An arginine on a β-strand is the most distinctive residue of this site, a long, charged side chain set between two alanines and close to a helical surface. The target is a putative quinol monooxygenase from Altererythrobacter, and the binder is an antibody Fv. All structures and outcomes here are computational predictions, untested by experiment.

Target sequence: MIIVMGYIGLPAAEQDKAMEAISALVSATRQEVGCISYSFARDLLDPDIVRISEEWASEDALKAHGQQPHMAEFGKVAATLGITARALNRYVAGDGVPI

Starting design: VH: QVQLQESGPGLVKPSETLSLTCTVSGGSISGLLVTWIRQPPGKGLEWIGYIVSSGSTEYNPSLKSRVTISVDTSKSQFSLKLSSVTAADTAVYYCATPRRDRPFSDGSADVWGHGTTVTVSS VL: DIQMTQSPSSVSASVGDRVTITCRASQGIIFDLAWYQQKPGKAPKLLIYAAKNLQSGVPSRFSGSGSGTDFTLTISSLQPEDFATYYCQQSYMGTFTFGQGTKVEIK

Predicted starting complex, target first:
């Protein structure tokens, strides 16, 4: 299993403008083969941070995600936003155990 | 901030294995991505591959059958081995890494070693 | 593989000229593109990261633009120290590819 997590810096004023594009990206991504979970979330303590969490069944599924049309469409919108930072990493993980 | 230095033999015979070391100083190697890049005389930059300090690797598909990149965390050293070398493997070899202290973690390399010249000749 | 194509291969220019170098990716890379300057006998120097962000210590006459597949490095007023070879590099989804380079020479 592959976990992707981190954040983007997106000023709170830009988040409202981005909401439709984020909704379209998330909805389409959740339908991809091998997508276990996919979320963008506002950071409760830093209003200019959007947290990103993803779970993928395999590296091949994640690589296929990078080539999807909805990723390219989101990329066009992202280029018009005032994104100030990005820190995202992928991790190889075993099966989740409930805690 | 971390500093990088390449080392190894400057002359390698055809059909043998080129072996280089990148030594990291001035910081922790935890989570560090080290990439190897080469430049033949008068030519452009060619990505060879990278390794994360945890041991995960990616290789340039054109070199993948001949390349091994490894890490020794106890020595803060990253190694490049290129097997079955020919004159085409003559180049300056660099190791490089992204800095972690800027707003974008995009994998672009802004800390470079000085490079080491490797000549493949009889 | 993501191929990166730079144009032009070389440019002859005078001090004070505006110089534009382009880089095209074979597929969309969003903004995962860097620009490097390299002088003879030296390691490359990072100028621009994430398509448009100026690396610390790089003069403001350098700027980057573009997204998706088409990217541009601009030097607004060429200085004597800017004669060098320039490379773009993509880092999309954890793979790296360099463009073939653009040499900027004195006219």
């Amino acid at each position: 299993m592959i976990i992707v997590m981190g954040y983007i810096g997106l000023p709170a004023a830009e988040q409202d403008k981005a909401m439709e594009a984020i909704s379209a990206l998330v909805s389409a991504t959740r339908q991809e083969v091998g997508c276990i979970s996919y979320s963008f979330a506002r950071d409760l303590l830093d209003p200019d941070i959007v947290r990103i969490s993803e779970e993928w069944a395999s590296e091949d599924a994640l690589k296929a995600h990078g080539q999807q049309p909805h990723m390219a469409e989101f990329g066009k919108v992202a280029a018009t936003l005032g994104i100030t930072a990005r820190a995202l990493n992928r991790y190889v993980a075993g099966d989740g155990v409930p805690i | 901030q971390v500093q990088l230095q390449e080392s190894g033999p400057g002359l390698v015979k055809p059909s043998e294995t080129l072996s280089l070391t990148c030594t990291v100083s001035g910081g922790s190697i935890s989570g560090l991505l080290v990439t190897w890049i080469r430049q033949p005389p008068g030519k452009g930059l060619e990505w060879i591959g990278y390794i994360v300090s945890s041991g995960s690797t990616e290789y340039n598909p054109s070199l993948k059958s001949r390349v091994t990149i490894s890490v020794d965390t106890s020595k803060s050293q990253f190694s490049l081995k290129l097997s079955s070398v020919t004159a085409a493997d003559t180049a300056v070899y660099y190791c490089a890494t992204p800095r972690r202290d800027r707003p974008f973690s995009d994998g672009s390399a802004d800390v470079w070693g000085h490079g080491t010249t490797v000549t493949v000749s009889s | 593989d993501i191929q990166m194509t730079q144009s032009p291969s070389s440019v002859s220019a005078s001090v004070g000229d505006r110089v534009t170098i382009t880089c095209r990716a074979s597929q969309g890379i969003i903004f995962d593109l860097a620009w490097y300057q390299q002088k003879p006998g030296k390691a490359p120097k990072l100028l621009i990261y994430a398509a448009k962000n100026l690396q610390s210590g790089v003069p403001s006459r350098f700027s980057g633009s573009g997204s998706g597949t088409d990217f541009t490095l601009t030097i607004s007023s060429l200085q004597p120290e800017d004669f060098a070879t320039y490379y773009c590099q993509q880092s999309y989804m954890g793979t790296f590819t360099f463009g073939q380079g653009t040499k900027v020479e004195i006219k």

Numbering is sequential along each chain and follows no antibody scheme. Binder residues are marked heavy-chain or light-chain, and unmarked residues belong to the target. Initially the arginine, Arg86, forms a salt bridge with light-chain Asp32 and backbone hydrogen bonds with heavy-chain Pro103 and Ser105. Each candidate is built on, and compared with, the best design so far, called the parent.

## Candidate 1

Heavy-chain Phe104, in CDR-H3, lies along the target from Ile83 to Arg86. If F104P is made, binding is predicted to be far poorer. No reliable pose emerges, perhaps because proline removes the aromatic surface and restricts the loop's backbone.

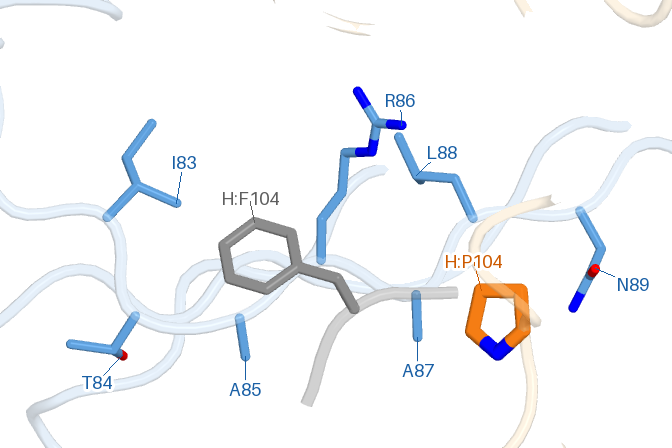
Heavy-chain F104P laid onto the earlier pose beside Ile83 to Asn89, with the old side chain gray, the new one orange and target residues blue. Here and below, any dashes link polar atoms that lie close in one sampled model; only those that persist from model to model count as bonds in the text.

## Candidate 2

The binder is altered by heavy-chain F104Y and D106G and light-chain M93Q. The phenylalanine covers Ile83 to Arg86, the aspartate grazes Arg86, and the CDR-L3 methionine rests on Leu62 and Gly66. The predicted grip is greatly loosened. Without a dependable pose, the effects of added polarity and a more flexible loop cannot be separated.

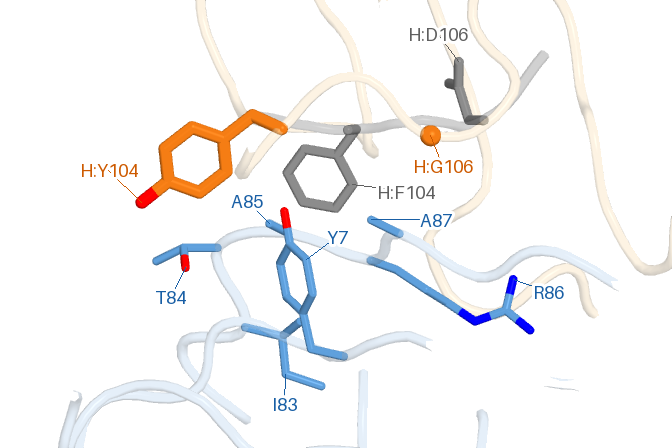
Heavy-chain F104Y and D106G with Tyr7 and Ile83 to Ala87.

## Candidate 3

Heavy-chain P103R replaces a proline that touches Ala85 and bonds to the Arg86 backbone, while light-chain I30F replaces a CDR-L1 isoleucine lying against Gly75. For this variant, predicted affinity rises, and it becomes the parent.

The new arginine keeps the backbone bond and adds a hydrogen bond to the Thr84 backbone. The new phenylalanine spreads across Phe74, Gly75 and Ala78, and light-chain Phe31 now meets Arg86. Small helical residues plausibly leave room for a flat ring, although either substitution could supply the gain.

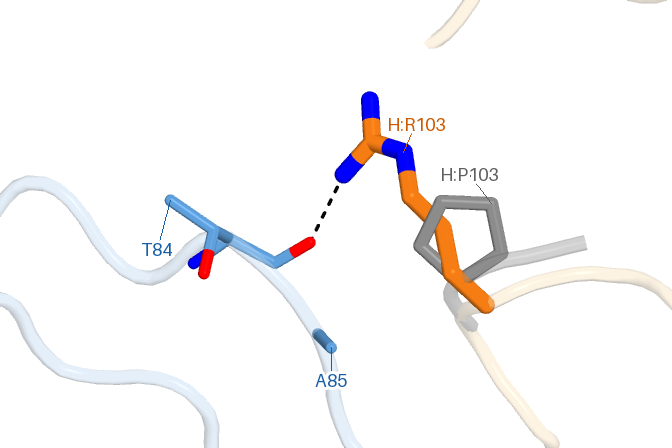
Heavy-chain P103R beside Thr84 and Ala85.

## Candidate 4

Heavy-chain Tyr50, in CDR-H2, hydrogen-bonds to Arg90, heavy-chain Phe104 contacts Thr84 and Ala85, and light-chain Phe31 contacts Ile83 and Arg86. If heavy-chain Y50D and F104P and light-chain F31I are made, binding is expected to be better. All three are carried forward.

The binder repositions, with the proline against Gly6, Tyr7, Ala87 and Asn89, the isoleucine against Ile83, Ala85 and Arg86, and the aspartate lacking a consistent partner. Heavy-chain Arg103 and Ser105 give up their bonds to the Arg86 backbone, the serine bonding to Asn89 instead, while light-chain Phe30 and Asp32 close against Arg86. The proline that was costly alone in the starting design thus appears to depend on its surroundings and the pose they allow.

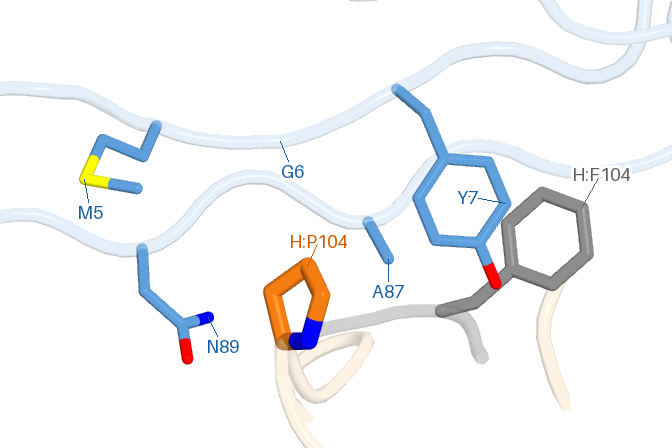
Heavy-chain F104P near Gly6, Tyr7, Ala87 and Asn89, with the old binder laid onto the new pose.

## Candidate 5

The binder is altered by heavy-chain S105T, at a residue whose backbone hydrogen-bonds to Asn89. Its modelled grip is thereby tightened, and this candidate becomes the parent. The same bond persists, so the contacts do not explain the gain. Threonine's branched side chain may steady the loop.

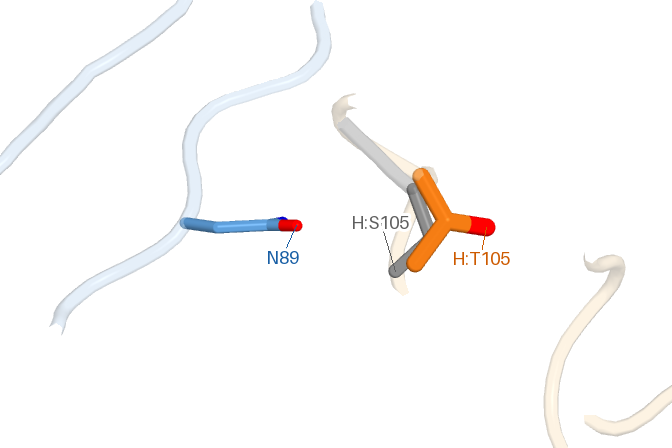
Heavy-chain S105T beside Asn89.

## Candidate 6

Light-chain I31F restores the original phenylalanine where isoleucine touches Ile83, Ala85 and Arg86. Predicted affinity relative to the parent falls sharply. The ring keeps Ile83 and reaches Ala78 but leaves Ala85 and Arg86, while heavy-chain Pro104 picks up Leu88. In this pose, the more compact isoleucine probably fits the strand better.

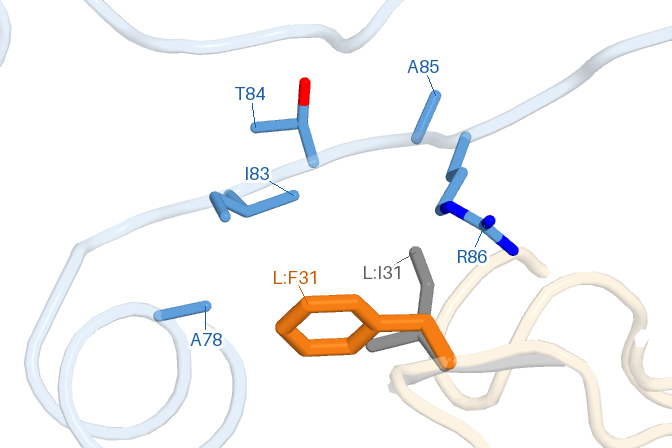
Light-chain I31F with Ala78 and Ile83 to Arg86.

## Candidate 7

Light-chain Phe30 sits among Met71, Phe74, Gly75, Ala78 and Arg86. If F30W is made, binding is predicted to be poorer. Tryptophan reaches Leu25 and hydrogen-bonds to the Met71 backbone but loses Ala78. Other contacts appear elsewhere, yet the salt bridge between heavy-chain Glu58 and Lys63 disappears, suggesting that the larger ring is accommodated at a cost across the interface.

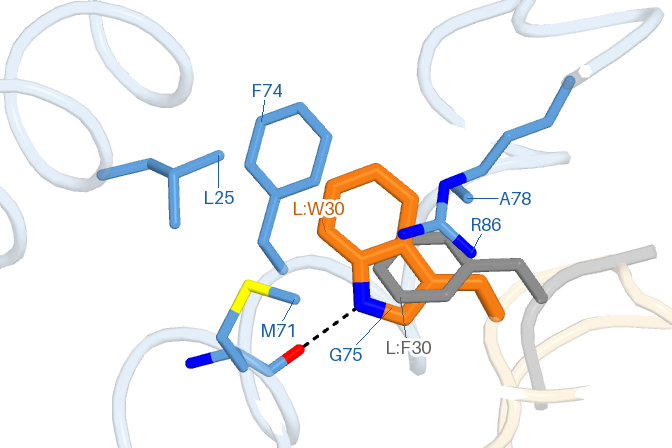
Light-chain F30W among Leu25, Met71, Phe74, Gly75, Ala78 and Arg86.

## Candidate 8

Heavy-chain P104S and light-chain F30L alter the proline lying on Gly6, Tyr7, Ala87 and Asn89 and the ring between the Gly75 helix and Arg86. The computed grip is much loosened. The binder cannot be placed with confidence, and reduced nonpolar packing at either patch could be responsible.

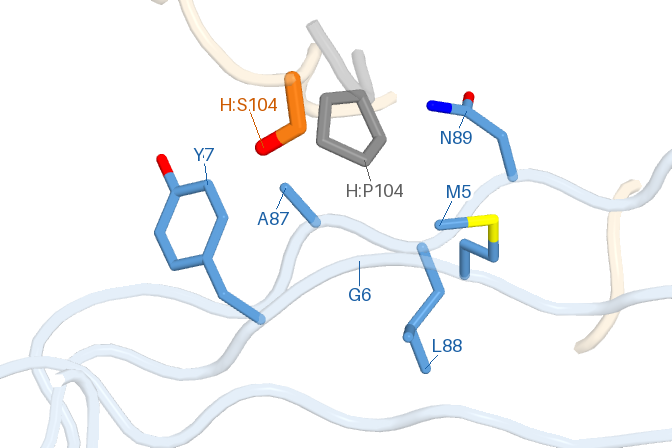
Heavy-chain P104S with Met5 to Tyr7 and Ala87 to Asn89.

## Candidate 9

Light-chain D32Q puts a neutral amide in place of the aspartate that lies against Arg86 and forms a salt bridge with it. For this variant, predicted affinity falls steeply. Glutamine still touches Arg86, and light-chain Tyr92 moves from packing against Gly66 to join it, but the salt bridge is gone. Contact alone apparently cannot replace the charge pairing.

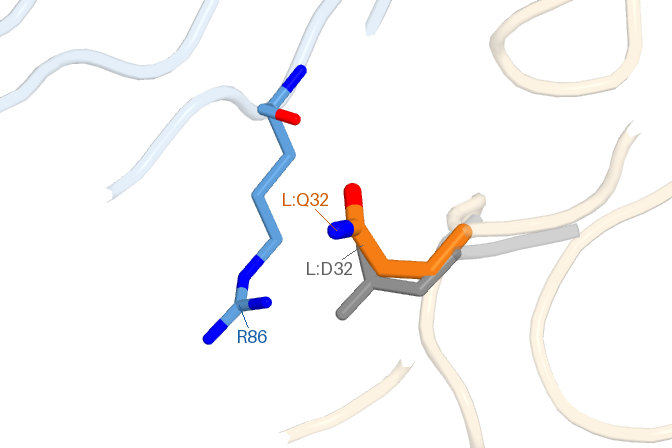
Light-chain D32Q beside Arg86.

## Candidate 10

Heavy-chain Arg102 rests on Tyr7 and hydrogen-bonds to it, while light-chain Ile31 covers Ile83, Ala85 and Arg86. If heavy-chain R102G and light-chain I31T are made, binding is expected to be far poorer. Glycine has no lasting contact and threonine only brushes its patch. Both losses may contribute, despite a new hydrogen bond from heavy-chain Thr105 to Asn89.

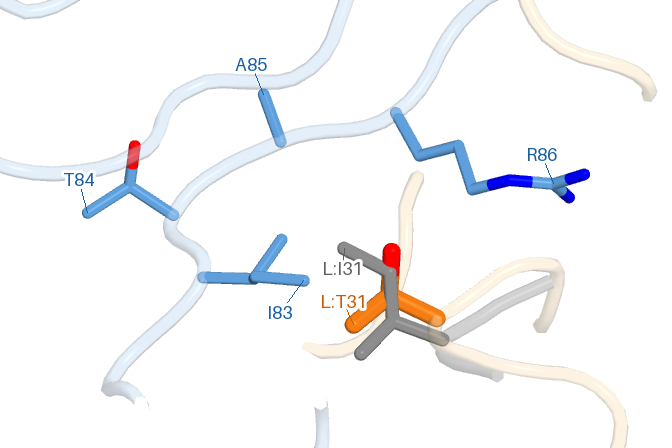
Light-chain I31T beside Ile83 to Arg86.

## Candidate 11

The binder is altered by heavy-chain R102F and D106R and light-chain D32E. The old residues respectively bond to Tyr7, skim Arg86 and Ala87, and pair with the Arg86 charge. The predicted grip is greatly weakened, and no trustworthy pose results. A positive charge near Arg86, an overlong acid and loss of the Tyr7 bond are all possible causes.

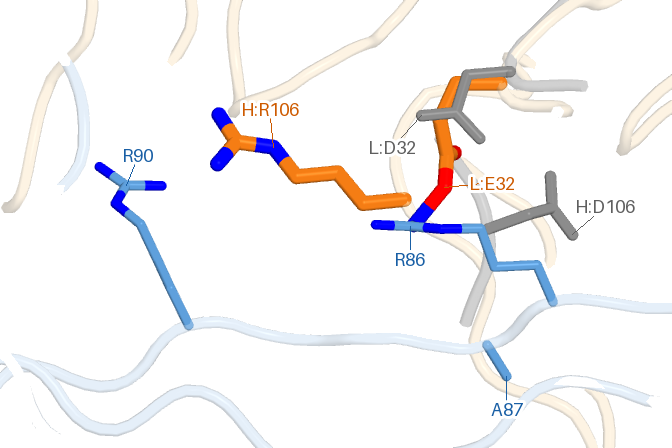
Light-chain D32E and heavy-chain D106R with Arg86, Ala87 and Arg90.

## Candidate 12

Light-chain F30Y, I31L and D32P change consecutive CDR-L1 residues that surround Arg86 and extend to the Gly75 helix, Ile83 and Ala85. Modelled affinity falls far below the parent's. The pose is too uncertain to interpret, but proline cannot form the salt bridge, so the result is consistent with that of light-chain D32Q.

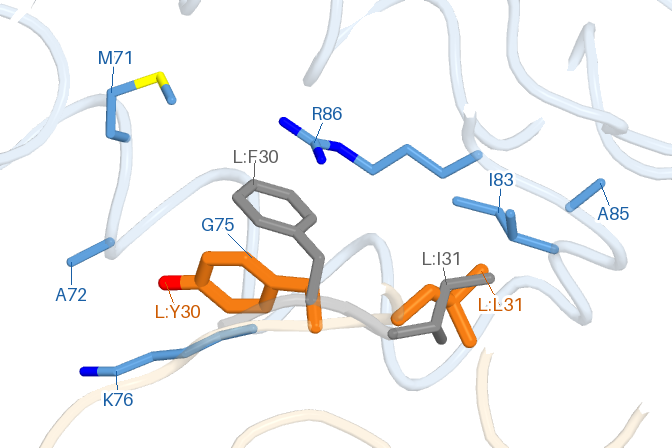
Light-chain F30Y and I31L near Met71, Gly75, Ile83, Ala85 and Arg86.

## Candidate 13

Heavy-chain Pro104 occupies the patch around Tyr7 and Ala87, heavy-chain Thr105 bonds to Asn89, and light-chain Ile31 meets Ile83, Ala85 and Arg86. If heavy-chain P104W and T105S and light-chain I31L are made, binding is predicted to be much poorer.

The binder shifts toward its earlier arrangement, with tryptophan along Thr84 to Arg86 and serine bonded to the Arg86 and Leu88 backbones. Leucine finds no stable contact, and light-chain Phe30 leaves Met71, Phe74 and Gly75. The regained strand bonds seem not to repay the lost light-chain packing.

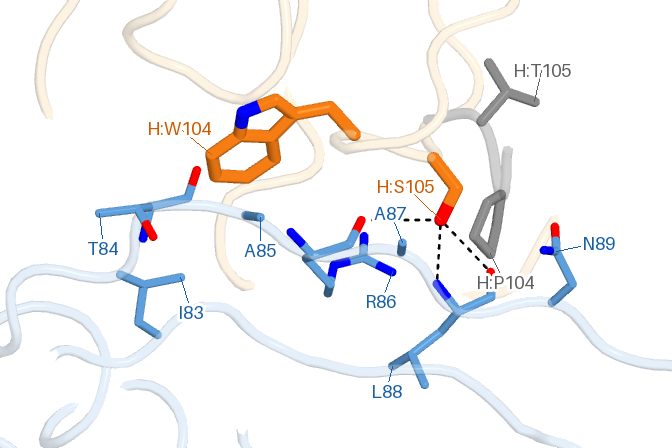
Heavy-chain P104W and T105S along Ile83 to Asn89, with the old binder laid onto the new pose.

## Candidate 14

The binder is altered by heavy-chain E58K and light-chain F30V and Y92D. The CDR-H2 glutamate forms salt bridges with Lys63 and Arg90, though it lies near the like-charged Glu59. The phenylalanine spans the Gly75 helix and Arg86, and the tyrosine rests on Gly66 and bonds to its backbone. The computed grip is severely loosened. No pose is well supported, so charge reversal and the loss of aromatic surface remain only plausible explanations.

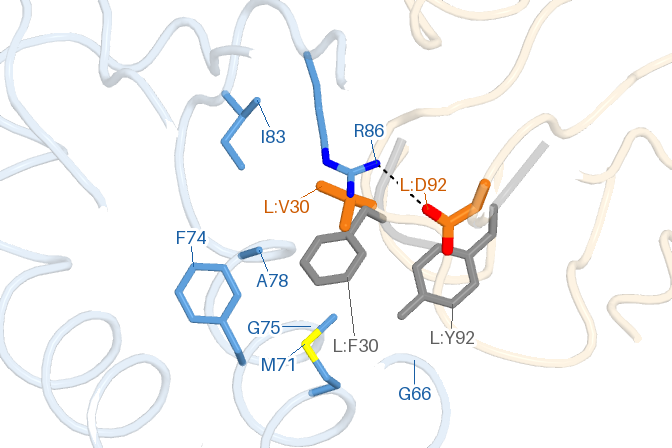
Light-chain F30V and Y92D with Gly66, Met71, Phe74, Gly75, Ala78 and Arg86.

## Candidate 15

Heavy-chain E58I and light-chain F30V replace the same glutamate and phenylalanine, while light-chain N53G removes a CDR-L2 side chain bonded to the Thr84 backbone. For this variant, predicted affinity drops sharply.

Isoleucine merely touches Arg90, valine reaches only Arg86, and glycine makes no persistent contact. Light-chain Tyr92 and Ser67 also release Gly66 and Ala79, respectively. New hydrogen bonds from heavy-chain Ser56 to Glu59 and Arg90 apparently cannot offset such widespread losses.

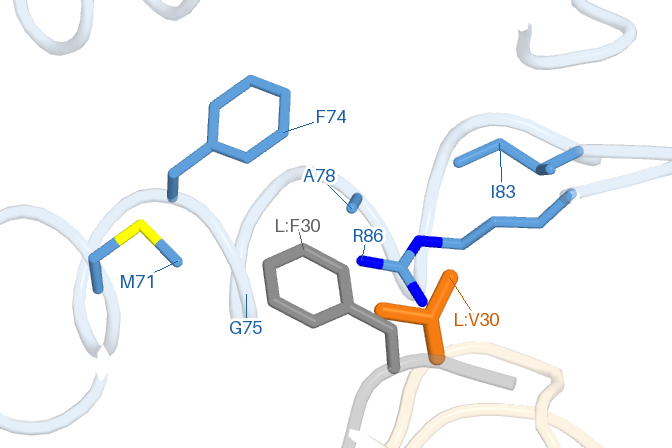
Light-chain F30V with Met71, Phe74, Gly75, Ala78, Ile83 and Arg86.

## Candidate 16

Heavy-chain Thr105 bonds through its backbone to Asn89, and light-chain Asp32 pairs with Arg86. If heavy-chain T105S and light-chain D32G are made, binding is expected to be far poorer. No credible pose is found, but the pair undoes a favorable substitution and removes the charge partner of Arg86, and both changes probably matter.

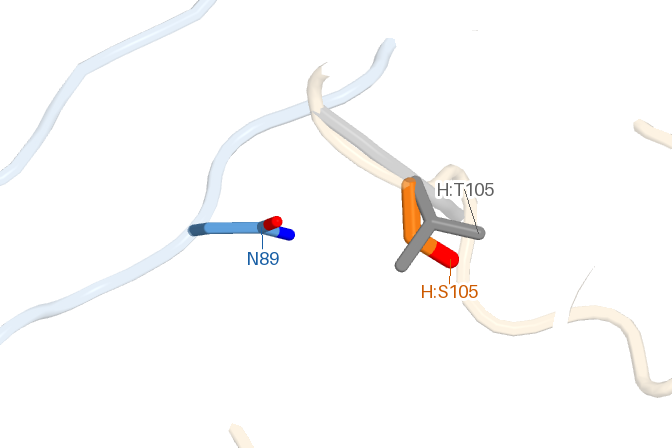
Heavy-chain T105S beside Asn89.

## Candidate 17

The binder is altered by heavy-chain D106V and light-chain Q27N and I31Q. The aspartate lightly contacts Arg86 and Ala87, the glutamine grazes Gly66 and Gln67, and the isoleucine lies on Ile83, Ala85 and Arg86. The modelled grip is greatly loosened.

Valine remains peripheral, asparagine has no regular partner, and the new glutamine retains only Ile83. Light-chain Asn53 also loses its bond to Thr84. Poorer packing along the strand is a likely cause, although no substitution is isolated.

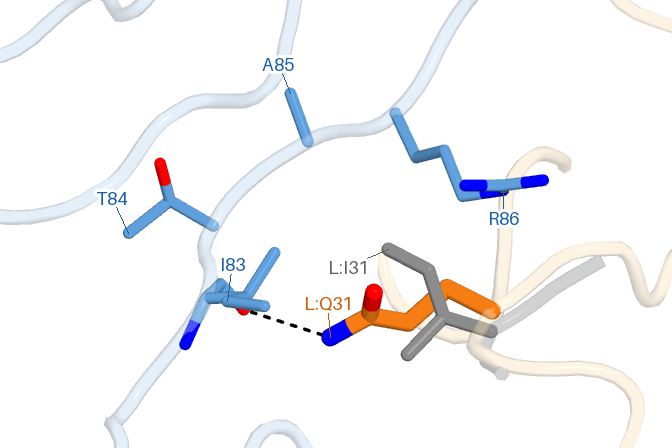
Light-chain I31Q beside Ile83 to Arg86.

## What the site favors

Candidate 5 is the best design overall, with a confidently modelled interface and predicted binding far better than that of the starting design. It carries heavy-chain Y50D, P103R, F104P and S105T and light-chain I30F and F31I.

Final design: VH: QVQLQESGPGLVKPSETLSLTCTVSGGSISGLLVTWIRQPPGKGLEWIGDIVSSGSTEYNPSLKSRVTISVDTSKSQFSLKLSSVTAADTAVYYCATPRRDRRPTDGSADVWGHGTTVTVSS VL: DIQMTQSPSSVSASVGDRVTITCRASQGIFIDLAWYQQKPGKAPKLLIYAAKNLQSGVPSRFSGSGSGTDFTLTISSLQPEDFATYYCQQSYMGTFTFGQGTKVEIK

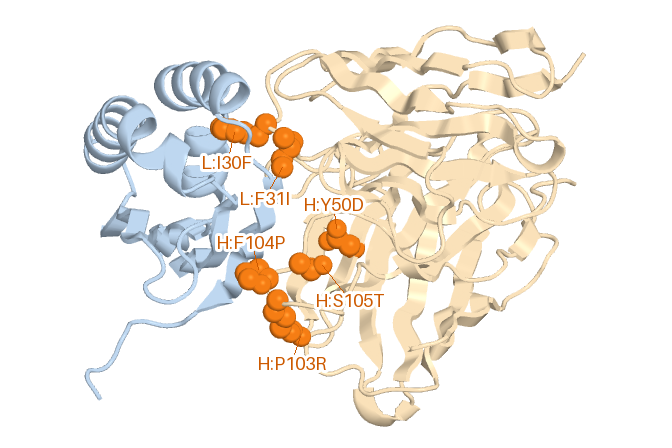
The whole final complex, with the target pale blue, the binder pale orange and side chains that differ from the start as orange spheres.

The predictions favor a CDR-L1 that surrounds Arg86 with complementary side chains. Light-chain position 30 suits phenylalanine against the helix from Met71 to Ala78, position 31 suits a branched, nonpolar isoleucine against Ile83 and Ala85, and position 32 suits aspartate for the salt bridge. Single substitutions argue against a larger ring at the first, an aromatic residue at the second and a neutral amide at the third.

In the heavy chain, the predictions favor threonine over serine at 105 and proline at 104, the latter only in a setting that lets it reach Gly6, Tyr7, Ala87 and Asn89. Heavy-chain Arg102 on Tyr7, heavy-chain Glu58 between Lys63 and Arg90, light-chain Asn53 at Thr84, and light-chain Tyr92 and Met93 around Gly66 also appear worth keeping, although their evidence comes only from combined substitutions. The modelled interface tolerates poorly the combinations that shrink its packing residues, and new hydrogen bonds elsewhere do not make up for losing the helical contacts or the close fit around Arg86.